# Varying a nanobody against TusB

A tryptophan on a helix is the most distinctive residue of this site on the sulfurtransferase complex subunit TusB, from Gammaproteobacteria. Around it lie other helical residues, strands and loops.

Target sequence: MSTTLHILFSAELPPALARLWSPGDSLLLAGAAVTLALRARPDGGQPATALPAPVFALAADVQARGLGERWPAGTPLLEAEDWVRLVTRHDKSLSWS

Starting nanobody (VHH): QLQLVESGGGLVQAGGSLRLSCTASGRLVFTGWFRQGPGKEREFVALILIPTGRTWYADSVKGRFTISRDNAKNTLYLQMNSLKSEDTAVYYCAALAYTDRPLTVKLYWGKGTRVTVSS

A model of the two together, with the target as the first chain:
Amino acid sequence: MSTTLHILFSAELPPALARLWSPGDSLLLAGAAVTLALRARPDGGQPATALPAPVFALAADVQARGLGERWPAGTPLLEAEDWVRLVTRHDKSLSWS
Amino acid sequence: QLQLVESGGGLVQAGGSLRLSCTASGRLVFTGWFRQGPGKEREFVALILIPTGRTWYADSVKGRFTISRDNAKNTLYLQMNSLKSEDTAVYYCAALAYTDRPLTVKLYWGKGTRVTVSS
């Protein structure tokens, strides 16, 4: 079964992303998309309960928006090298803007 | 299929400078440099995000290395100053680039260019 890394740059979750989601897929929030981890307001600290899981976010984009102190503990923050590693751990990647 | 061509490697004395180049055309999400030293795993050096121009650097190179891109020449640069013996490695250009399939991006690697820093 082919695995896909979904890289999301916009602050809105495309309906097509949910339809394309398969077991083994991952979601990376980049740019403005990091706000989705907060706007989906997880109950009791769960990150982005409306988002497919697992979900990651780029640390630099979270910090650039001043979200570090508010960041939910359950959504891992990645550095640039982790992004590249994540790409290599999936069979393909899609970029959503 | 995207091809990445590095140049600029060589032998340099500690404290010296080198500039690496990588030609990478196409529509890119990011491009950057990684390196692999003797007996070590490939490690991150620097990355530039297209289209914003935002950059990231490994802690070990901050203040000494500068990543940049010349859009007219489709060329990525790494300016390496104040070189140390621990900077000795094969340096690889990398790019995450769009393919001809909708939304699809792929990571491409160059063949590498060797940098040797002598004491």
């Amino acid at each position: 079964m082919s695995t896909t890394l979904h890289i999301l740059f916009s602050a809105e979750l495309p309906p097509a992303l949910a339809r394309l989601w398969s077991p083994g897929d991952s979601l990376l929030l980049a740019g403005a998309a990091v706000t989705l981890a907060l706007r989906a307001r997880p109950d009791g600290g769960q990150p982005a309960t409306a988002l497919p899981a697992p979900v990651f976010a780029l640390a630099a984009d979270v910090q650039a928006r001043g979200l570090g102190e508010r960041w939910p503990a359950g959504t891992p923050l990645l550095e640039a090298e982790d992004w590249v590693r994540l790409v290599t751990r999936h069979d393909k990647s899609l970029s959503w803007s | 299929q995207l091809q990445l061509v590095e140049s600029g490697g060589g032998l340099v004395q500690a404290g010296g400078s080198l500039r690496l180049s990588c030609t990478a055309s196409g529509r890119l999400v990011f491009t950057g440099w990684f390196r692999q030293g003797p007996g070590k795993e490939r490690e991150f050096v620097a990355l530039i995000l297209i289209p914003t121009g935002r950059t990231w650097y490994a802690d070990s190179v901050k203040g000494r290395f500068t990543i940049s891109r010349d859009n007219a020449k489709n060329t990525l640069y790494l300016q390496m100053n104040s070189l140390k013996s621990e900077d000795t490695a094969v340096y690889y250009c990398a790019a995450l680039a769009y393919t001809d399939r909708p939304l699809t991006v792929k990571l491409y690697w160059g063949k590498g260019t060797r940098v040797t820093v002598s004491s």

Every structure and outcome here is computed, and none has been confirmed by experiment. Residues are numbered sequentially along each chain, without an antibody scheme. Each design is made from and compared with the reference, the best design so far, and its changes are dropped unless stated otherwise.

## Design 1

True or false: with p.Phe30Tyr and p.Leu49Phe, the nanobody no longer binds as well as the starting reference.

True, it is predicted to bind far less well. In the reference, binder Phe30 and Leu49 both rest against target Trp83, and Phe30 also meets Val84. The variant cannot be placed reliably. Crowding is plausible, but neither change can be blamed alone.

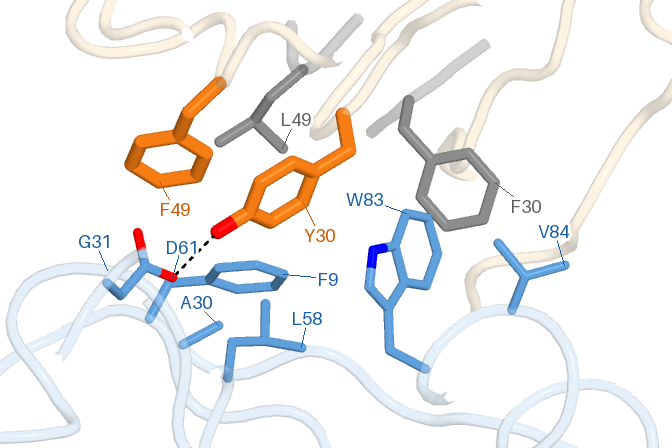
The changes p.Phe30Tyr and p.Leu49Phe, with old side chains gray, new ones orange and target residues, including Phe9, Trp83 and Val84, blue. Here and below, any dashes link polar atoms that lie close in one sampled model; a bond that most other predictions lack is treated as absent in the text.

## Design 2

What does p.Tyr98Val do to affinity?

It greatly reduces predicted affinity. Binder Tyr98 lies against target Ser95 and hydrogen-bonds to it, whereas valine yields no dependable binding arrangement. The strand probably needs the ring's reach and hydrogen-bonding ability, both of which valine lacks.

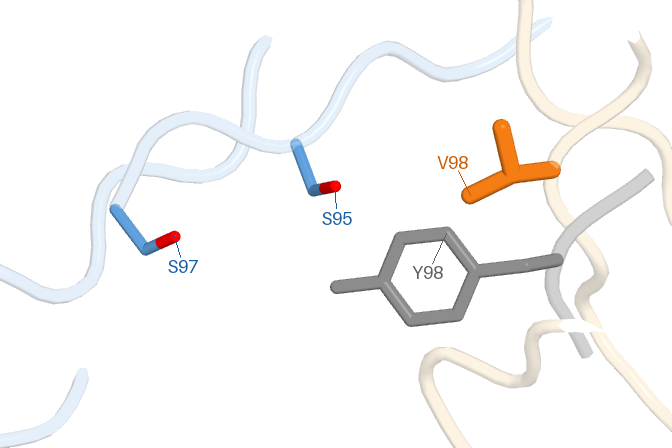
The change p.Tyr98Val beside target Ser95 and Ser97.

## Design 3

Could you say whether p.Val105Leu is favourable for binding?

No, it is predicted to be unfavourable. Leucine keeps valine's backbone hydrogen bond to target Ser93 and its contacts with Ser93 and Ser95, but binder Leu103 loses target Leu94. The longer side chain may disturb how the strands lie together.

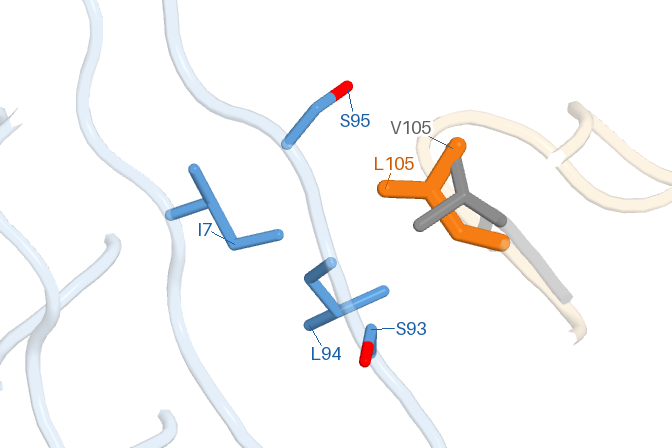
The change p.Val105Leu near target Ile7, Ser93, Leu94 and Ser95.

## Design 4

Does p.Thr104Glu reduce affinity?

No, it raises predicted affinity greatly, and this design becomes the reference. Threonine only grazes target Ser93 and Leu94; glutamate does likewise and also brushes Lys92. Elsewhere, binder Arg54 gains contact with target Ala60. Attraction to the lysine may help, though such light contacts hardly explain so large a gain.

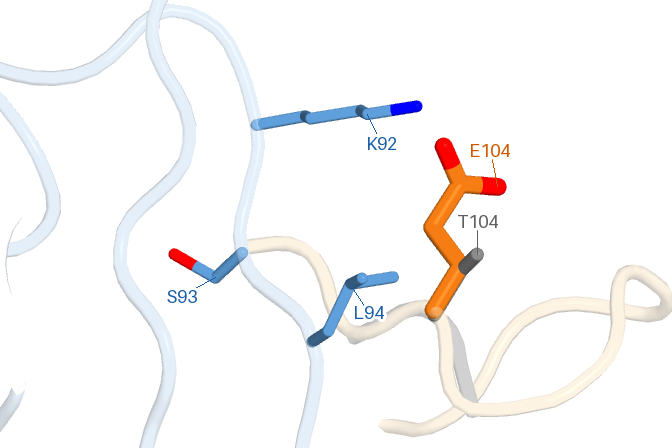
The change p.Thr104Glu beside target Lys92, Ser93 and Leu94.

## Design 5

Would swapping the reference for a variant with p.Tyr98Asn and p.Val105Thr improve our hit?

No, it is a predicted setback. Binder Asn98 scarcely reaches target Ser95 and lacks tyrosine's hydrogen bond. Binder Thr105 retains the backbone bond to target Ser93 but loses valine's side-chain packing. Either loss could be responsible.

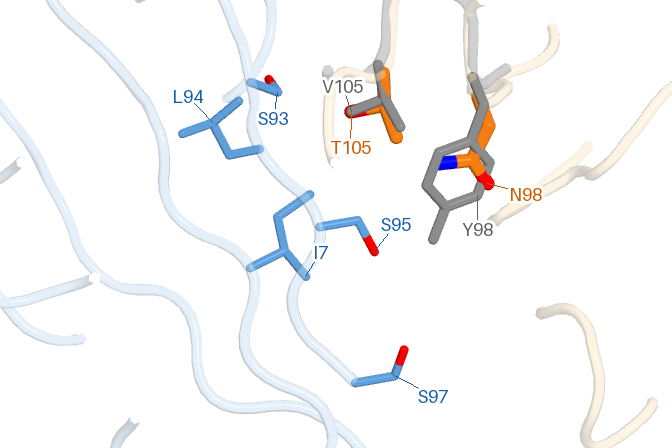
The changes p.Tyr98Asn and p.Val105Thr along target Ser93, Leu94 and Ser95.

## Design 6

True or false: with p.Glu104Phe, the nanobody binds less well than the reference.

True, modelled binding weakens. Phenylalanine settles against target Lys92 and Leu94, which glutamate merely skims. The extra contact apparently fails to make up for losing a negative charge near the lysine.

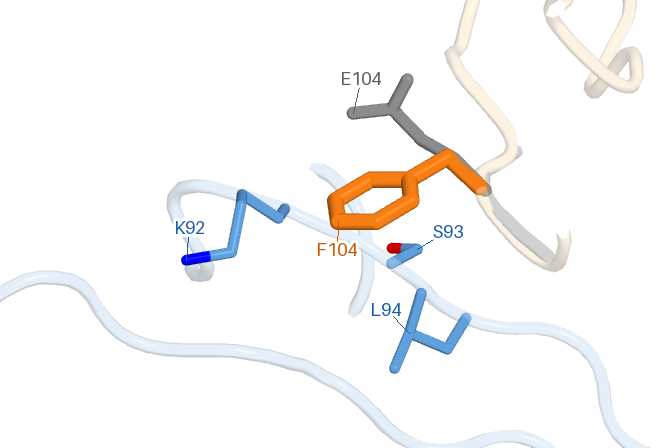
The change p.Glu104Phe beside target Lys92, Ser93 and Leu94.

## Design 7

Excuse the basic question, but what does p.Phe30Val do to affinity?

It reduces computed affinity. Valine still meets target Trp83 but loses Val84, and binder Val29 and Leu49 also lose contact with that tryptophan. Valine seems too small to support this hydrophobic cluster.

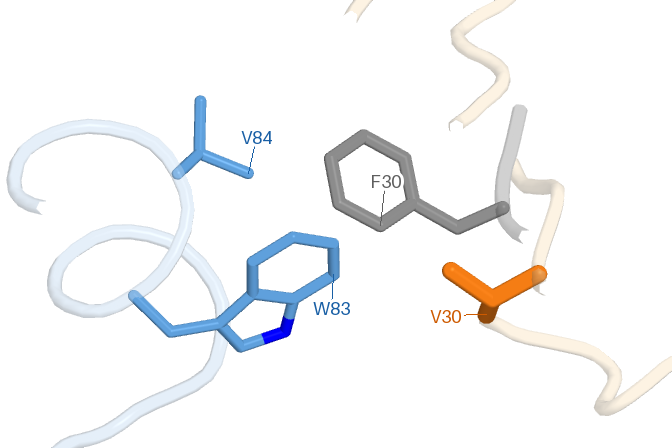
The change p.Phe30Val facing target Trp83 and Val84.

## Design 8

Is p.Trp56Val a favourable change for binding?

It is predicted to be neutral. Binder Trp56 leans on target Ala60 and Ala80, while valine only brushes Ala60. New contacts, from binder Leu49 to target Leu58 and binder Pro51 to target Phe9, may compensate.

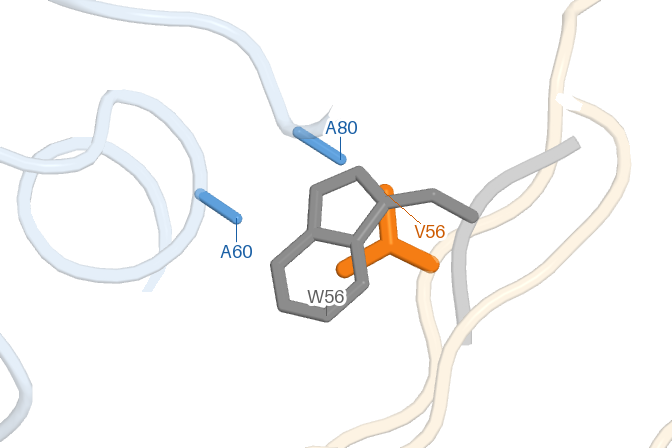
The change p.Trp56Val near target Ala60 and Ala80.

## Design 9

Does p.Leu96Phe reduce affinity?

No, expected affinity stays about the same. Phenylalanine keeps leucine's contact with target Val87 and extends to Ile7 and Ser93. There appears to be room for a larger hydrophobic residue, but no benefit in filling it.

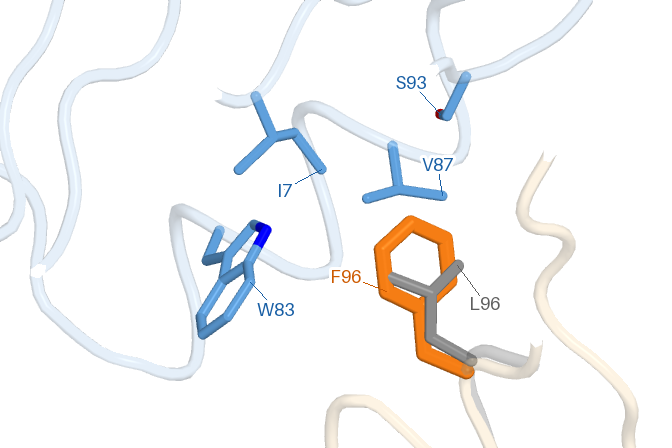
The change p.Leu96Phe among target Ile7, Trp83, Val87 and Ser93.

## Design 10

Would switching to the p.Phe30Leu variant improve our hit?

No, it is predicted to be a lateral move. Leucine holds target Trp83 and loses Val84. Binder Leu96 now reaches that tryptophan too, while binder Arg54 approaches the similarly charged target Arg65. Unlike valine, leucine may be large enough to sustain the cluster.

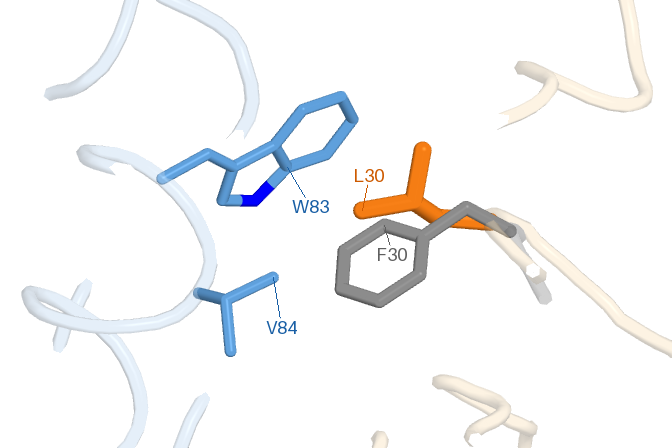
The change p.Phe30Leu facing target Trp83 and Val84.

## Design 11

True or false: with p.Phe30Tyr alone, the nanobody no longer matches the reference.

False, it is predicted to bind about as well. Tyrosine preserves the ring's contacts with target Trp83 and Val84. This suggests that design 1 suffers from binder Phe49 or from the combination, although the reference has since changed at position 104.

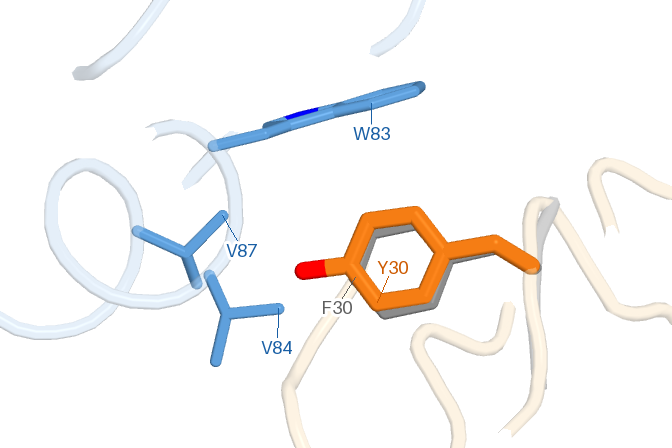
The change p.Phe30Tyr near target Trp83, Val84 and Val87.

## Design 12

What does p.Leu49Val do to affinity?

It raises predicted affinity, and the change is carried forward. Binder Leu49 touches target Phe9 and Trp83 in the outgoing reference; valine keeps only Phe9. Binder Pro51 also gains that phenylalanine, and binder Arg54 nears target Arg65. A smaller residue may let its neighbours settle more comfortably.

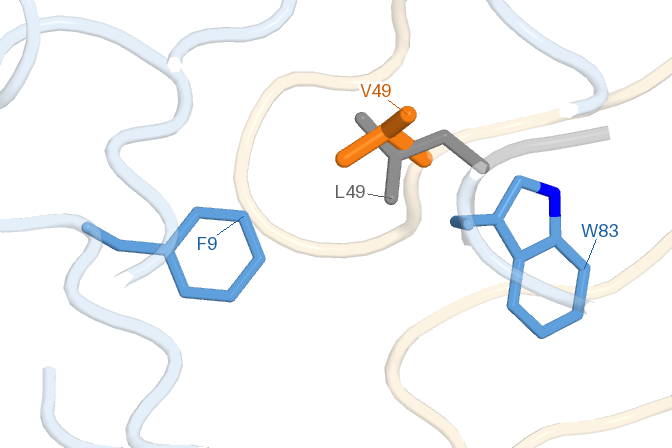
The change p.Leu49Val beside target Phe9 and Trp83.

## Design 13

Could you say whether p.Phe30Trp favours binding?

As modelled, it neither helps nor harms. Binder Phe30 now contacts only target Trp83, and tryptophan adds Val84. Binder Phe44 gains a backbone hydrogen bond to target Glu81, while binder Leu47 loses target Ala80, so gains and losses may cancel.

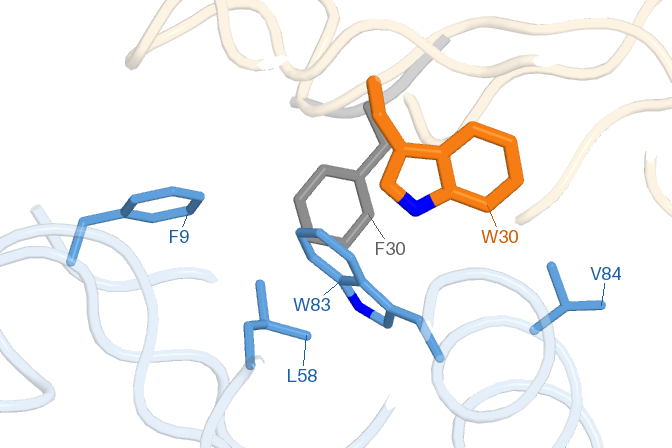
The change p.Phe30Trp among target Phe9, Leu58, Trp83 and Val84.

## Design 14

Do p.Arg54Thr and p.Glu104Asp together reduce affinity?

No, they raise predicted affinity, and both enter the reference. Binder Arg54 forms a salt bridge with target Asp61 but sits near the positive Arg65. Threonine hydrogen-bonds to Asp61 and rests on target Ala60, presumably escaping that repulsion. Binder Asp104 stays negative and grazes target Ser93 and Leu94, though no longer Lys92. Binder Phe30 also gains target Ile7, Leu28 and Leu58. The credit cannot be divided between the changes.

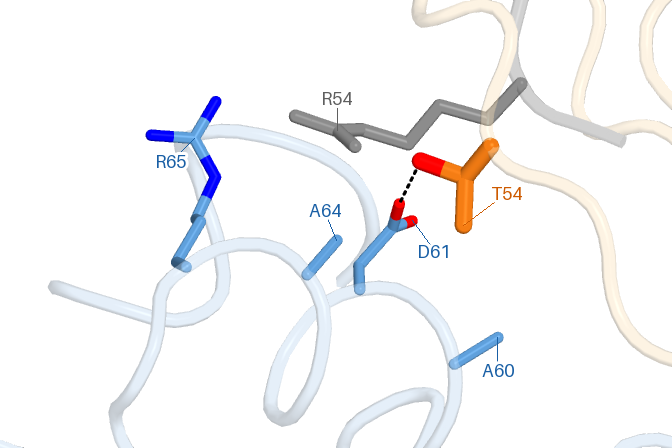
The change p.Arg54Thr beside target Ala60, Asp61, Ala64 and Arg65.

## Design 15

Would adopting p.Phe30Trp with p.Thr52Ser improve our hit?

No, the prediction is a setback. Binder Trp30 keeps target Trp83 and adds Val84, but gives up Ile7, Leu28 and Leu58. Binder Ser52 loses threonine's hydrogen bond to target Asp61. Among other shifts, target Trp83 gains binder Val29 but loses binder Phe34 and Leu47. Either change could account for the decline.

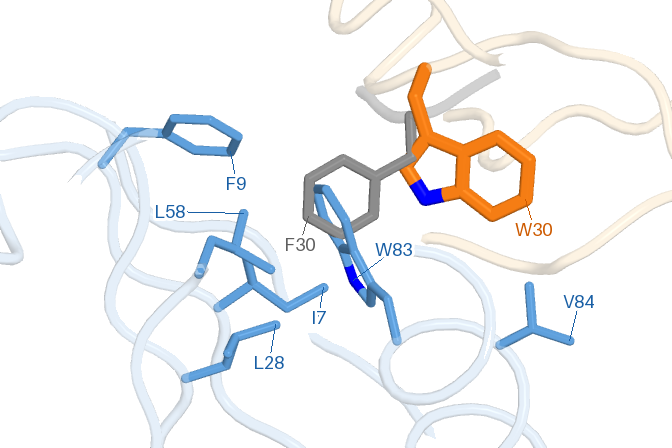
The change p.Phe30Trp among target Ile7, Leu28, Leu58, Trp83 and Val84.

## Design 16

True or false: with p.Val29Tyr, the nanobody falls short of the reference.

True, it is expected to bind less well. Valine touches only target Phe9; tyrosine adds Ile7 and Ser95, with a hydrogen bond to the serine. Binder Phe30 and Thr52 also reach target Phe9. However, Thr52 loses its bond to target Asp61, and binder Val105 loses target Leu94 and Ser95. The ring seems to win contacts by displacing more useful ones.

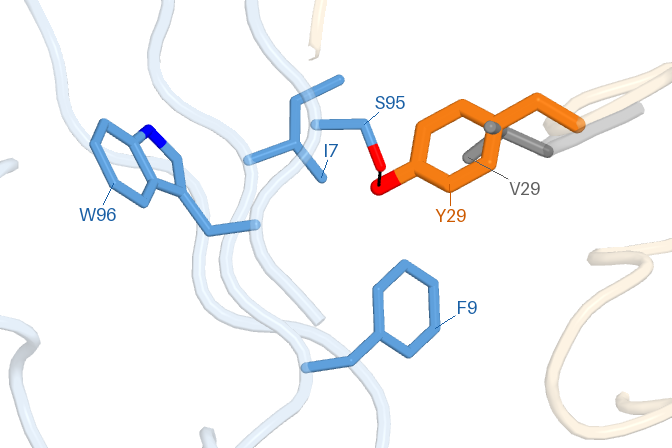
The change p.Val29Tyr near target Ile7, Phe9, Ser95 and Trp96.

## Design 17

What do p.Asp104Gln and p.Val105Pro do to affinity?

They sharply reduce predicted affinity, leaving no trustworthy model of the complex. Binder Val105 makes a backbone hydrogen bond with target Ser93, and proline, lacking an amide hydrogen, probably disrupts this pairing. Glutamine also removes the neighbouring negative charge, so both may contribute.

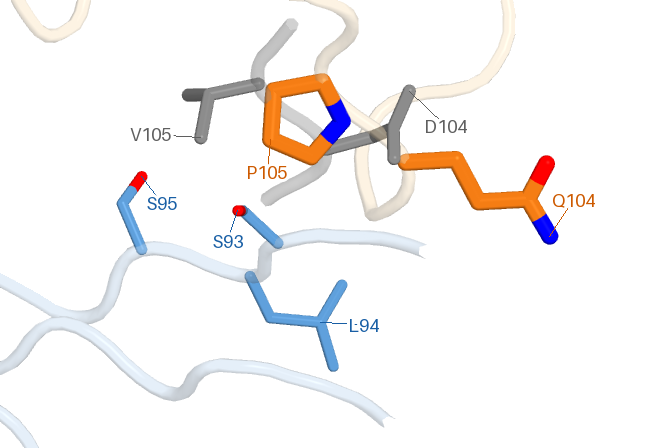
The changes p.Asp104Gln and p.Val105Pro along target Ser93, Leu94 and Ser95.

## Design 18

Is p.Val49Leu favourable for binding?

No, it is computed to be unfavourable. Both residues touch target Phe9, and binder Trp56 gains target Leu58. However, binder Phe30 loses target Ile7 and Leu28, and binder Phe34 loses target Trp83. As in design 12, bulk at position 49 seems to hinder its neighbours.

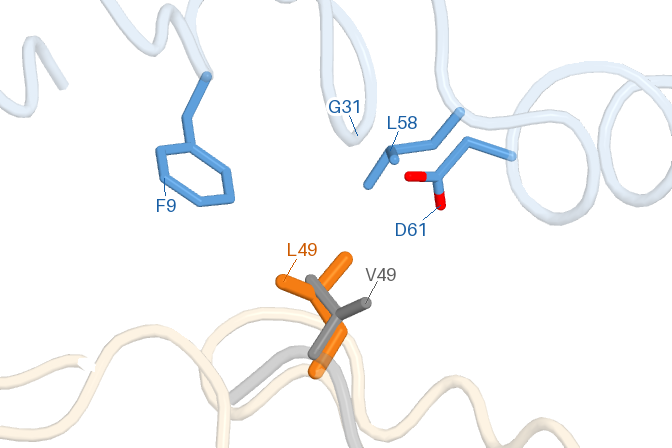
The change p.Val49Leu near target Phe9, Gly31, Leu58 and Asp61.

## What does this target want from a binder?

Design 14 ranks highest, with predicted binding far better than the start, from which it differs by p.Leu49Val, p.Arg54Thr and p.Thr104Asp.

Its sequence: QLQLVESGGGLVQAGGSLRLSCTASGRLVFTGWFRQGPGKEREFVALIVIPTGTTWYADSVKGRFTISRDNAKNTLYLQMNSLKSEDTAVYYCAALAYTDRPLDVKLYWGKGTRVTVSS

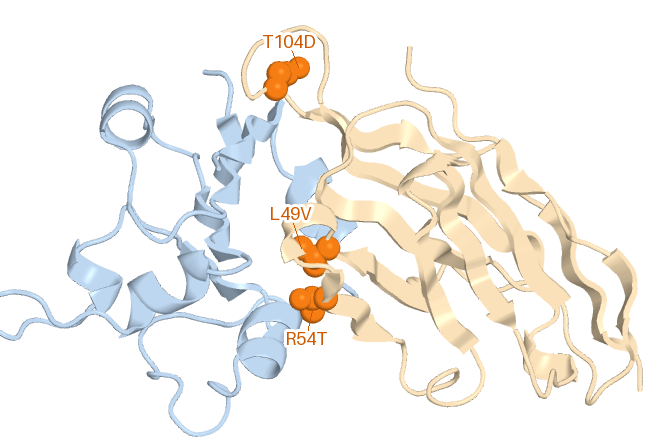
The whole final complex, with the target pale blue, the binder pale orange and side chains that differ from the start as orange spheres.

The predictions favour a hydrophobic cover over target Trp83 and Val84, supplied by binder Phe30, Phe34, Leu47, Ala94, Leu107 and Trp109. Binder position 30 suits a large hydrophobic residue, with phenylalanine unsurpassed, while 29 and 49 do best with compact valine beside target Phe9. Binder positions 56 and 96 tolerate the replacements tried.

Along the target strand, they favour backbone pairing from binder Leu103 and Val105 to target Ser95 and Ser93, with tyrosine at binder position 98 and an acidic residue at 104. At target Asp61, the preferred design offers neutral hydrogen-bond partners, binder Thr52 and Thr54.

They argue against extra bulk at binder positions 29, 49 and 105, small residues at 30 and 98, phenylalanine at 104 and, probably, proline in the paired strand. An added contact is no assurance of stronger predicted binding, especially when it costs a neighbour its own.